The target is the Attacin C-terminal domain-containing protein from Nemorhina.

Target sequence: MFGLASSNSNGGLDVNLGCGKSVGDDASNVGAGIFAAGNTLGGPATTGLFLEANTNNHGVSLKHSNTEKLGSTLTTSAHANLLKTDTIHLNANAFHSRTHLDNGFKFDRVGGGLTCSHGNGHGAALTGSQIPQLGMKTLDITGKANLWSSPNRATTLDVTGGVSKHFGGPFNGQTDKKIGFGLNTSF

Starting binder sequence: MIRDRFWLEAAAGGVRLRVSFERERDDDDDEHHTINIYPEFDYNKGPNPSSFFRLLRLAFFFLSFLSQ

Every structure and outcome here is a model's prediction, and none has been checked by experiment.

Q: What does D4R+A11P+P39A+F41Y do to predicted binding, with the starting binder as our template?

A: It impairs it greatly. In the binder's first strand, D4 forms a salt bridge with target K21, whereas R4 puts like charges together. P11, having no amide hydrogen, loses the backbone hydrogen bond to target D14. In the third strand, A39 and Y41 keep their backbone bonds but no longer rest against target F181. Any of these losses could contribute.

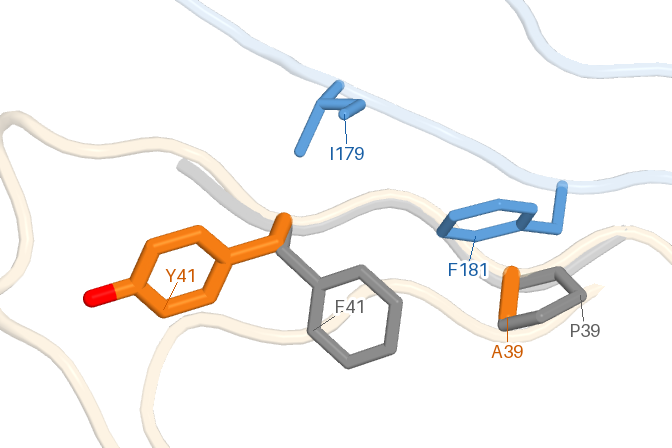
F41Y and P39A beside target I179 and F181, with old side chains gray, new ones orange and target residues blue. Only one of the repeated predictions is pictured each time, with dashes for its possible hydrogen bonds; only those that persist from model to model count as bonds in the text.

Q: Should the R5I+Y38N+E40D variant be considered a downgrade from the template?

A: Yes, a large predicted downgrade, with no reliable placement on the target. The template has salt bridges from R5 to target E52 and from E40 to target K178, while Y38 lies over target T160, G180 and F181. Removing a charge and shortening the other side chains may weaken both binding strands at once.

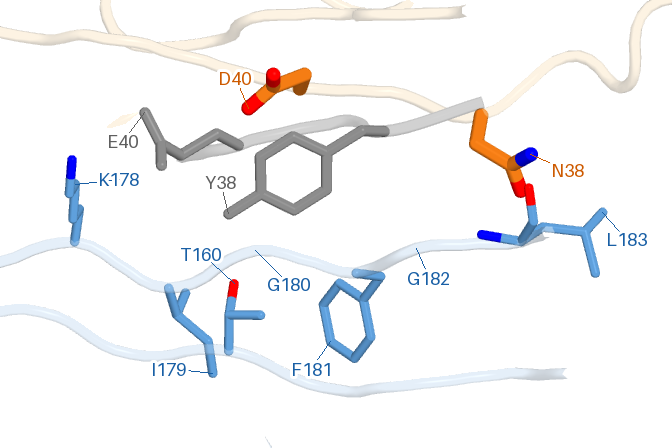
Y38N and E40D laid onto the template's pose, near target T160, K178, G180 and F181.

Q: Is predicted binding diminished in the W7F+A11R+D27E variant?

A: No, it is enhanced. F7 keeps tryptophan's contacts with target L17, G18 and F50, and trades C19 for F35. The smaller ring may fit this hydrophobic patch better. Binder helix residues L58 and F62 also gain contact with target V15 and L17, respectively. R11 retains the backbone bond to target D14, and loop residue 27 stays clear of the target. The credit cannot be divided, and all three mutations enter the template.

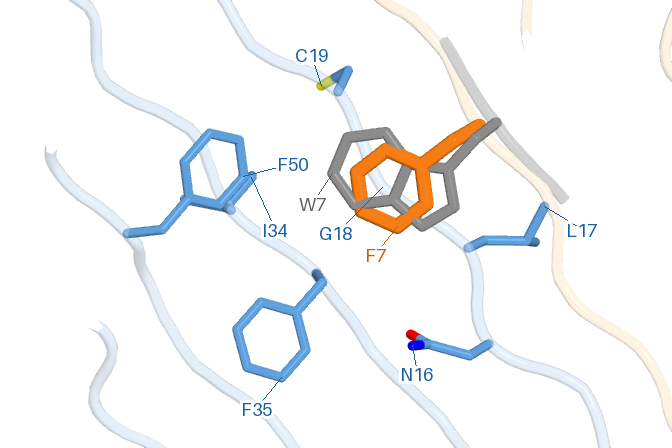
W7F among target L17, G18, C19, F35 and F50.

Q: Would swapping the template for R11S+E40D+L55E improve our hit?

A: No, the prediction is a setback. S11 keeps its backbone bond, but the shorter D40 loses the salt bridge to target K178. In the helix, E55 sets a charge against greasy target L13, and neighboring R54 loses hold of target G11 and L13. Reduced reach and mismatched polarity are both plausible causes.

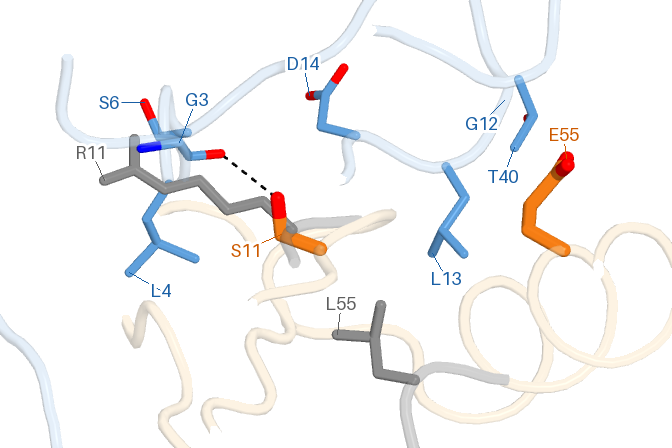
R11S and L55E near target G12, L13 and D14.

Q: How does H33E+P39V+R54E affect predicted binding?

A: It leaves it about unchanged, so the template stays. E33 pairs with target F187 as histidine does, and V39 keeps the backbone bond to target F181 while losing side-chain contact. E54 gives up arginine's hydrogen bond to the target's G11 backbone and only grazes L13. That helix contact appears dispensable here.

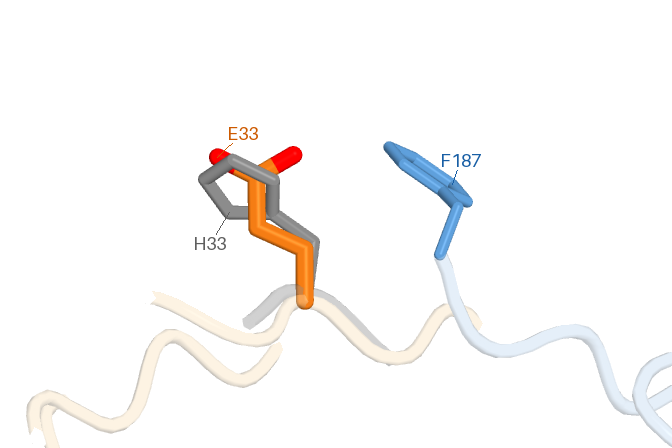
H33E beside target F187.

Q: Is the R5Q+A10N+I35W variant a step down from the template?

A: Yes, a predicted step down. Neutral Q5 keeps the backbone bond to target G20 but loses the salt bridge to E52. N10 brings a polar group against target V15, and bulky W35 adds contact with target T185. Meanwhile, binder F7 loses target F35 and F50, so the added contacts may come at the expense of better ones.

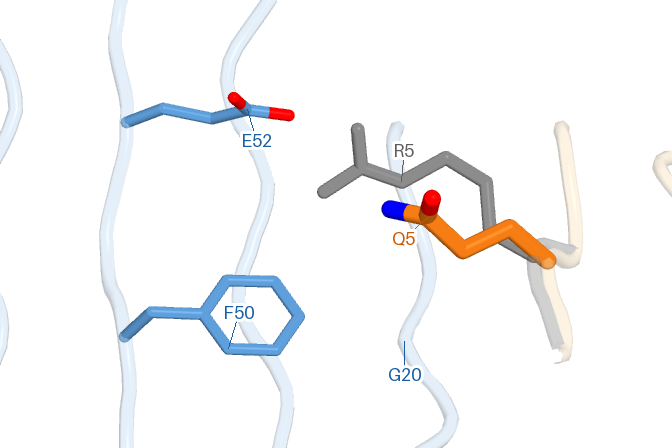
R5Q near target G20, F50 and E52.

Q: Does F7R+L8K+Y43R+F62A reduce predicted binding?

A: Yes, severely, and the model cannot settle on a bound arrangement. In the template, F7, L8 and helix residue F62 all surround target L17, while loop residue Y43 leans on target K177. The variant replaces that greasy cluster with charges and a small alanine, and puts arginine where it could repel K177. Both changes look chemically unfavorable.

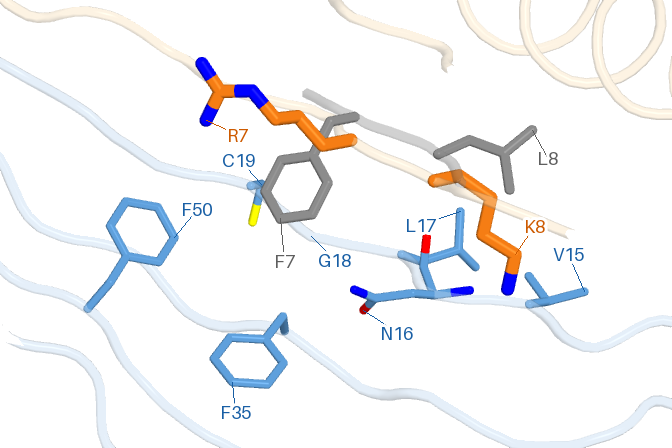
F7R and L8K laid onto the template's pose, near target L17, F35 and F50.

Q: Would R5Y+Y38S+P39V give us a better hit than the template?

A: No, the predicted change is lateral, and we keep the template. Y5 replaces the salt bridge to target E52 with a hydrogen bond, and its ring meets target G20, K21 and F50. S38 only brushes target G182, which tyrosine rests against, while V39 preserves the contacts with target F181. Gains and losses may cancel.

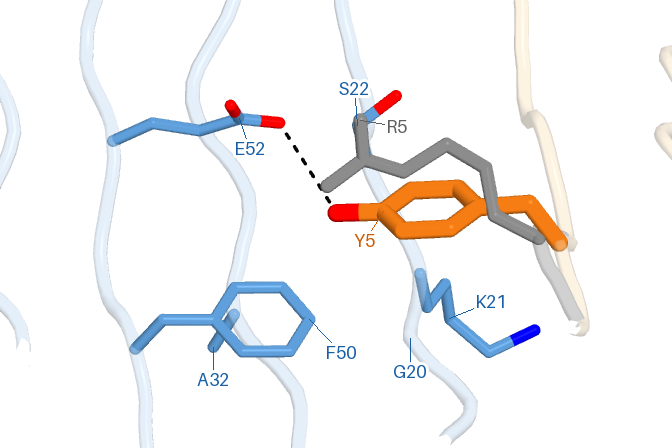
R5Y among target G20, K21, F50 and E52.

Q: What happens to predicted binding with R3Q+I37V+E40P+R54E?

A: It falls sharply, leaving no trustworthy model of the complex. Template residues R3 and I37 pair with target S22 and L183 through the backbone, which glutamine and valine could also do, and R54E has been tolerated before. E40P is the likeliest culprit, since it removes the partner for target K178 and puts proline inside a pairing strand.

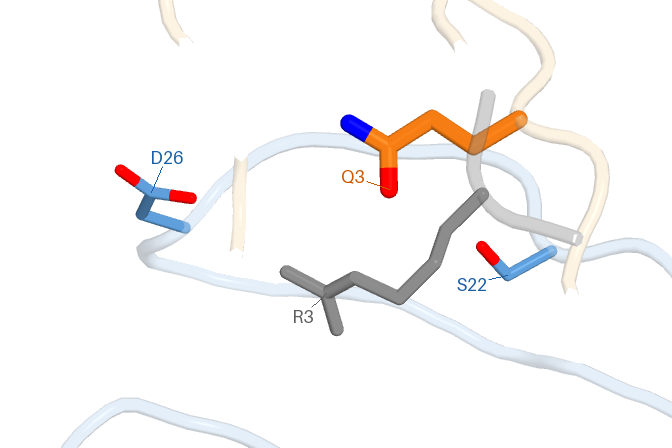
R3Q near target S22 and D26.

Q: Should we count F6L+R11E+D42V as a downgrade?

A: Yes, it is a predicted downgrade. L6 touches target C19 as phenylalanine does, and residue 42 remains marginal near target K177. E11 keeps the backbone bond to target D14 but places one acid near another, which may be unfavorable. Binder F7 also loses target F35, although that happens without a net cost in R5Y+Y38S+P39V.

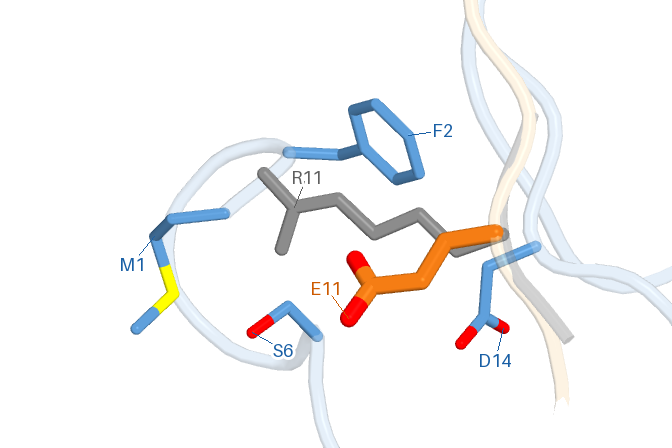
R11E near target F2 and D14.

Q: Is predicted binding diminished in the M1Q+F6Y+P39V+L66V variant?

A: No, it is enhanced, and these mutations are carried into the template. Q1 keeps the backbone bond to target G24 and contact with D25, Y6 still meets target C19, and V39 still pairs with target F181. Residue 66 has no lasting target contact. The mutated sites explain little, but nearby changes may help: binder Y38 now hydrogen-bonds to target T160, and R11 forms a salt bridge with target D14 and touches F2. R5, however, no longer bridges to target E52.

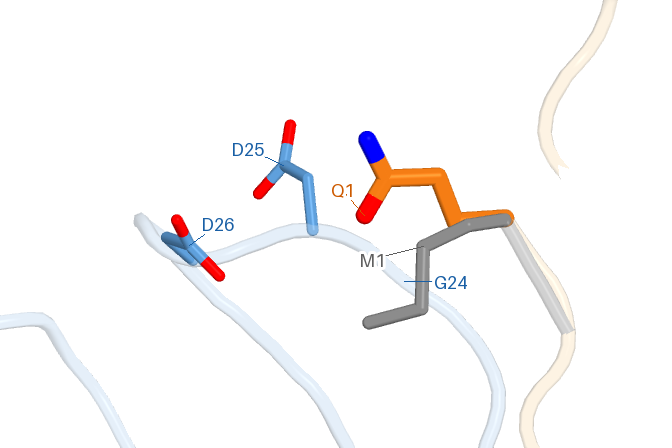
M1Q beside target G24, D25 and D26.

Q: Would replacing the template with R5Y+H33E+D42I+Y43F improve our hit?

A: No, it is predicted to be a lateral move, and the template stands. Y5 again reaches target F50 and E52. The binder's third strand slides along its partner: I35 now pairs with target F187, I37 with T185, and F43 with I179 instead of K177. E33 is left nearly free, and I42 meets target K178. This edge seems able to accept another alignment.

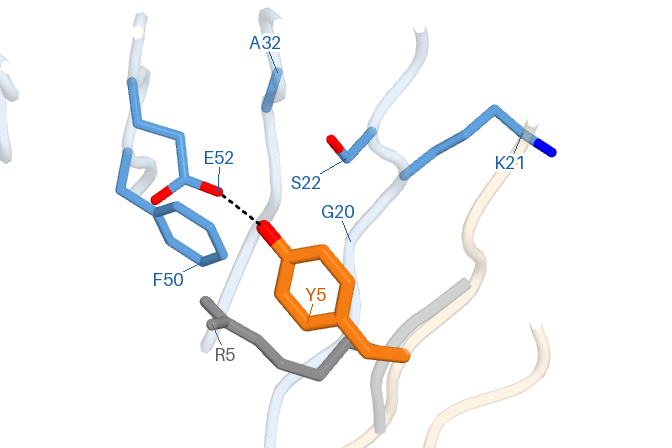
R5Y near target G20, K21, F50 and E52.

Q: What does Y6W+N44V+R54K do to predicted binding?

A: It impairs it. W6 keeps the contact with target C19, but valine's side chain cannot make N44's loop hydrogen bond to the target's T175 backbone. K54 loses both target G11 and L13. Since losing the G11 bond is tolerated in an earlier variant, the loop change or the larger ring may share the blame.

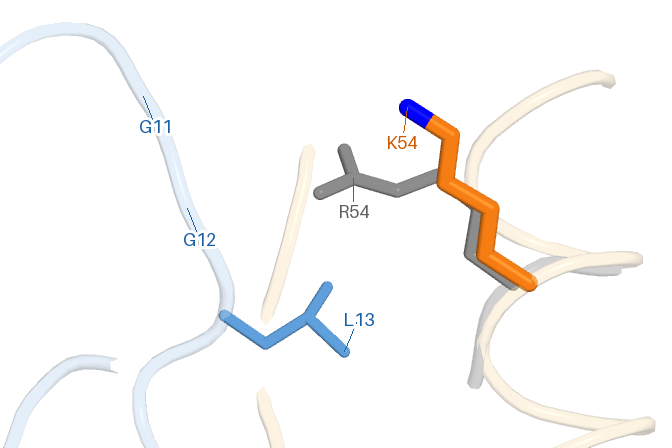
R54K near target G11, G12 and L13.

Q: Is H33E+D42I+R54S+Q68N a downgrade from the template?

A: Yes, the model expects a downgrade. S54 touches target L13 but lacks the bond to G11, and residue 68 stays off the interface. As in the earlier variant with E33 and I42, the third strand slips, bringing I35 to target F187 and I42 to K178. This time I37 loses its pairing with target L183 without a replacement, and there is no Y5 to compensate, which may explain the difference.

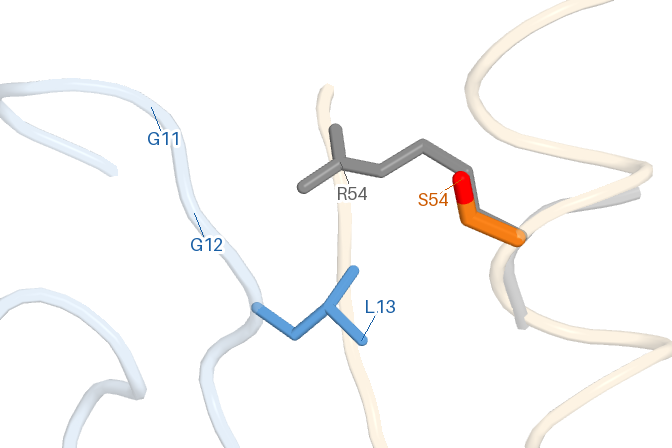
R54S near target G11, G12 and L13.

Q: Does the Q1M+F7W+A10L+I35L variant lose predicted affinity?

A: Yes, it does. M1 spreads over target G24, D25 and N29, and L10 adds target L13 to its contact with V15. However, W7 trades target F35 for C19, and L35 touches target T185 instead of F187. Fit around the target's aromatic residues may matter more than extra surface elsewhere.

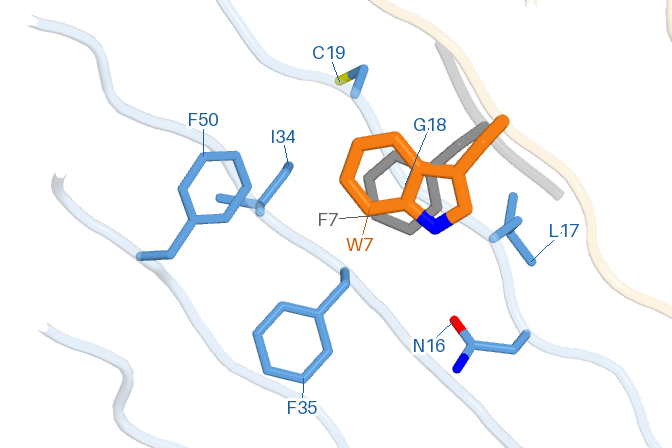
F7W among target L17, C19, F35 and F50.

Q: Would swapping the template for F7L+E31D+R54D+L58W improve our hit?

A: No, it is a predicted setback. L7 keeps the backbone bond to target G18 but loses the ring's contacts with L17, F35 and F50, probably because it is too small to fill the patch. D54 loses the bond to target G11, and residue 31 remains peripheral. W58 gains contact with target L13 and V15, apparently too little to compensate.

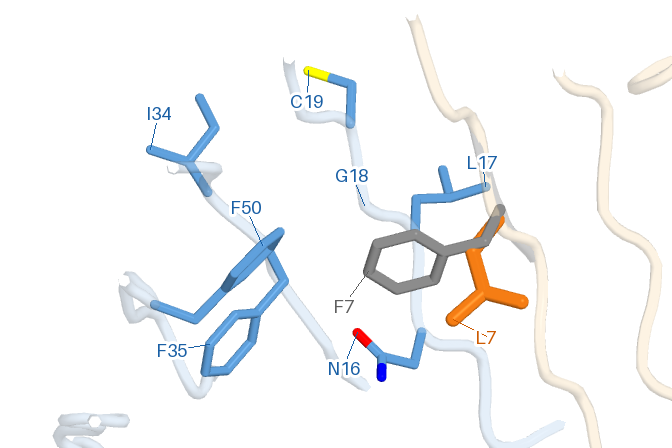
F7L near target L17, G18, F35 and F50.

Q: How does Q1G+I2L+L8M+I37M affect predicted binding?

A: It leaves it essentially unchanged, and the template is retained. G1 and M37 keep their backbone bonds to target G24 and L183. L2 shifts from target K21 to V23, and M8 covers target V15 as well as L17. Preserved pairing and similarly greasy side chains seem sufficient, even though binder R11 loses its salt bridge to target D14.

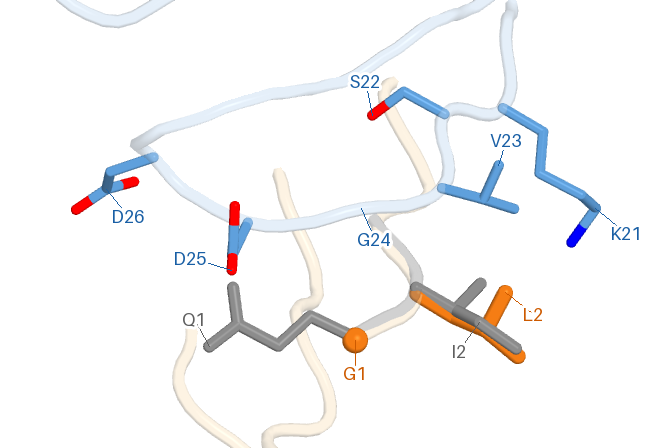
Q1G and I2L beside target K21, V23, G24 and D25.

Q: Should Q1M+F7W+R11A+V66L be considered a downgrade?

A: Yes, a predicted downgrade. All four mutations restore starting residues. M1 gains contact at the tip and L66 stays clear of the target, but W7 again misses target F35. A11 keeps only its backbone bond, losing the salt bridge to target D14 and contact with F2. This supports F7 and R11 as a useful pair without separating their effects.

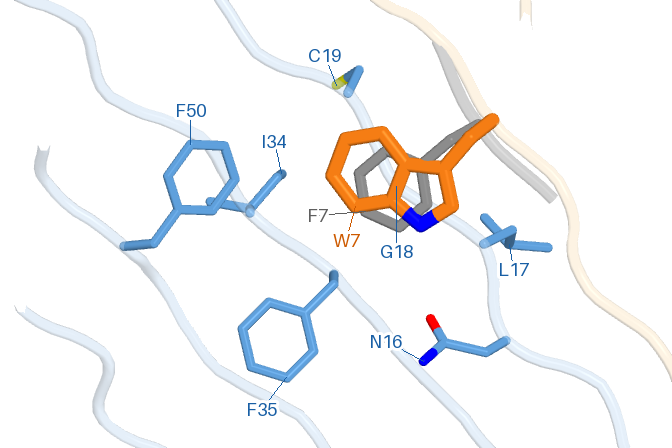
F7W beside target L17, C19, F35 and F50.

The best design overall is the last template, which is predicted to bind better than the start and carries M1Q+F6Y+W7F+A11R+D27E+P39V+L66V.

Final binder sequence: QIRDRYFLEARAGGVRLRVSFERERDEDDDEHHTINIYVEFDYNKGPNPSSFFRLLRLAFFFLSFVSQ

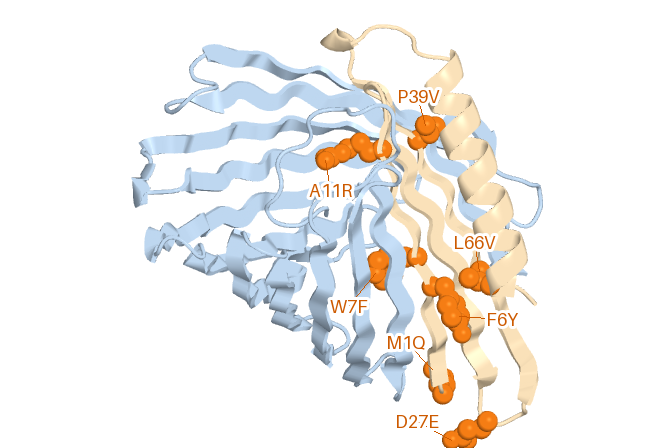
The whole final complex, with the target pale blue, the binder pale orange and side chains that differ from the start as orange spheres.

The predictions favor a binder that pairs backbone to backbone with two target strands: its first strand along target D14 to G24, and its third along target K177 to F187. Because mutations always come in groups, side-chain preferences remain inferences.

On the first strand, they favor phenylalanine at binder position 7, facing target L17, F35 and F50, with hydrophobic support from positions 8 and 62. Tryptophan, leucine and arginine at 7 all appear in poorer designs. They also favor aspartate at 4 for target K21, arginine or tyrosine at 5 near target E52, small alanine at 10, and arginine at 11 beside target D14.

Along the other edge, they favor isoleucine at binder position 35 against target F187, the full reach of glutamate at 40 for target K178, phenylalanine at 41 over target I179 and F181, and asparagine at 44 for target T175. In the helix, leucine at 55 suits target L13. Binder positions 38 and 54 contribute contacts but can sometimes be changed without a net cost.

The predictions argue against new prolines at binder positions 11 and 40, like charges opposite target K21 or D14, and charged side chains in the greasy cluster around target L17.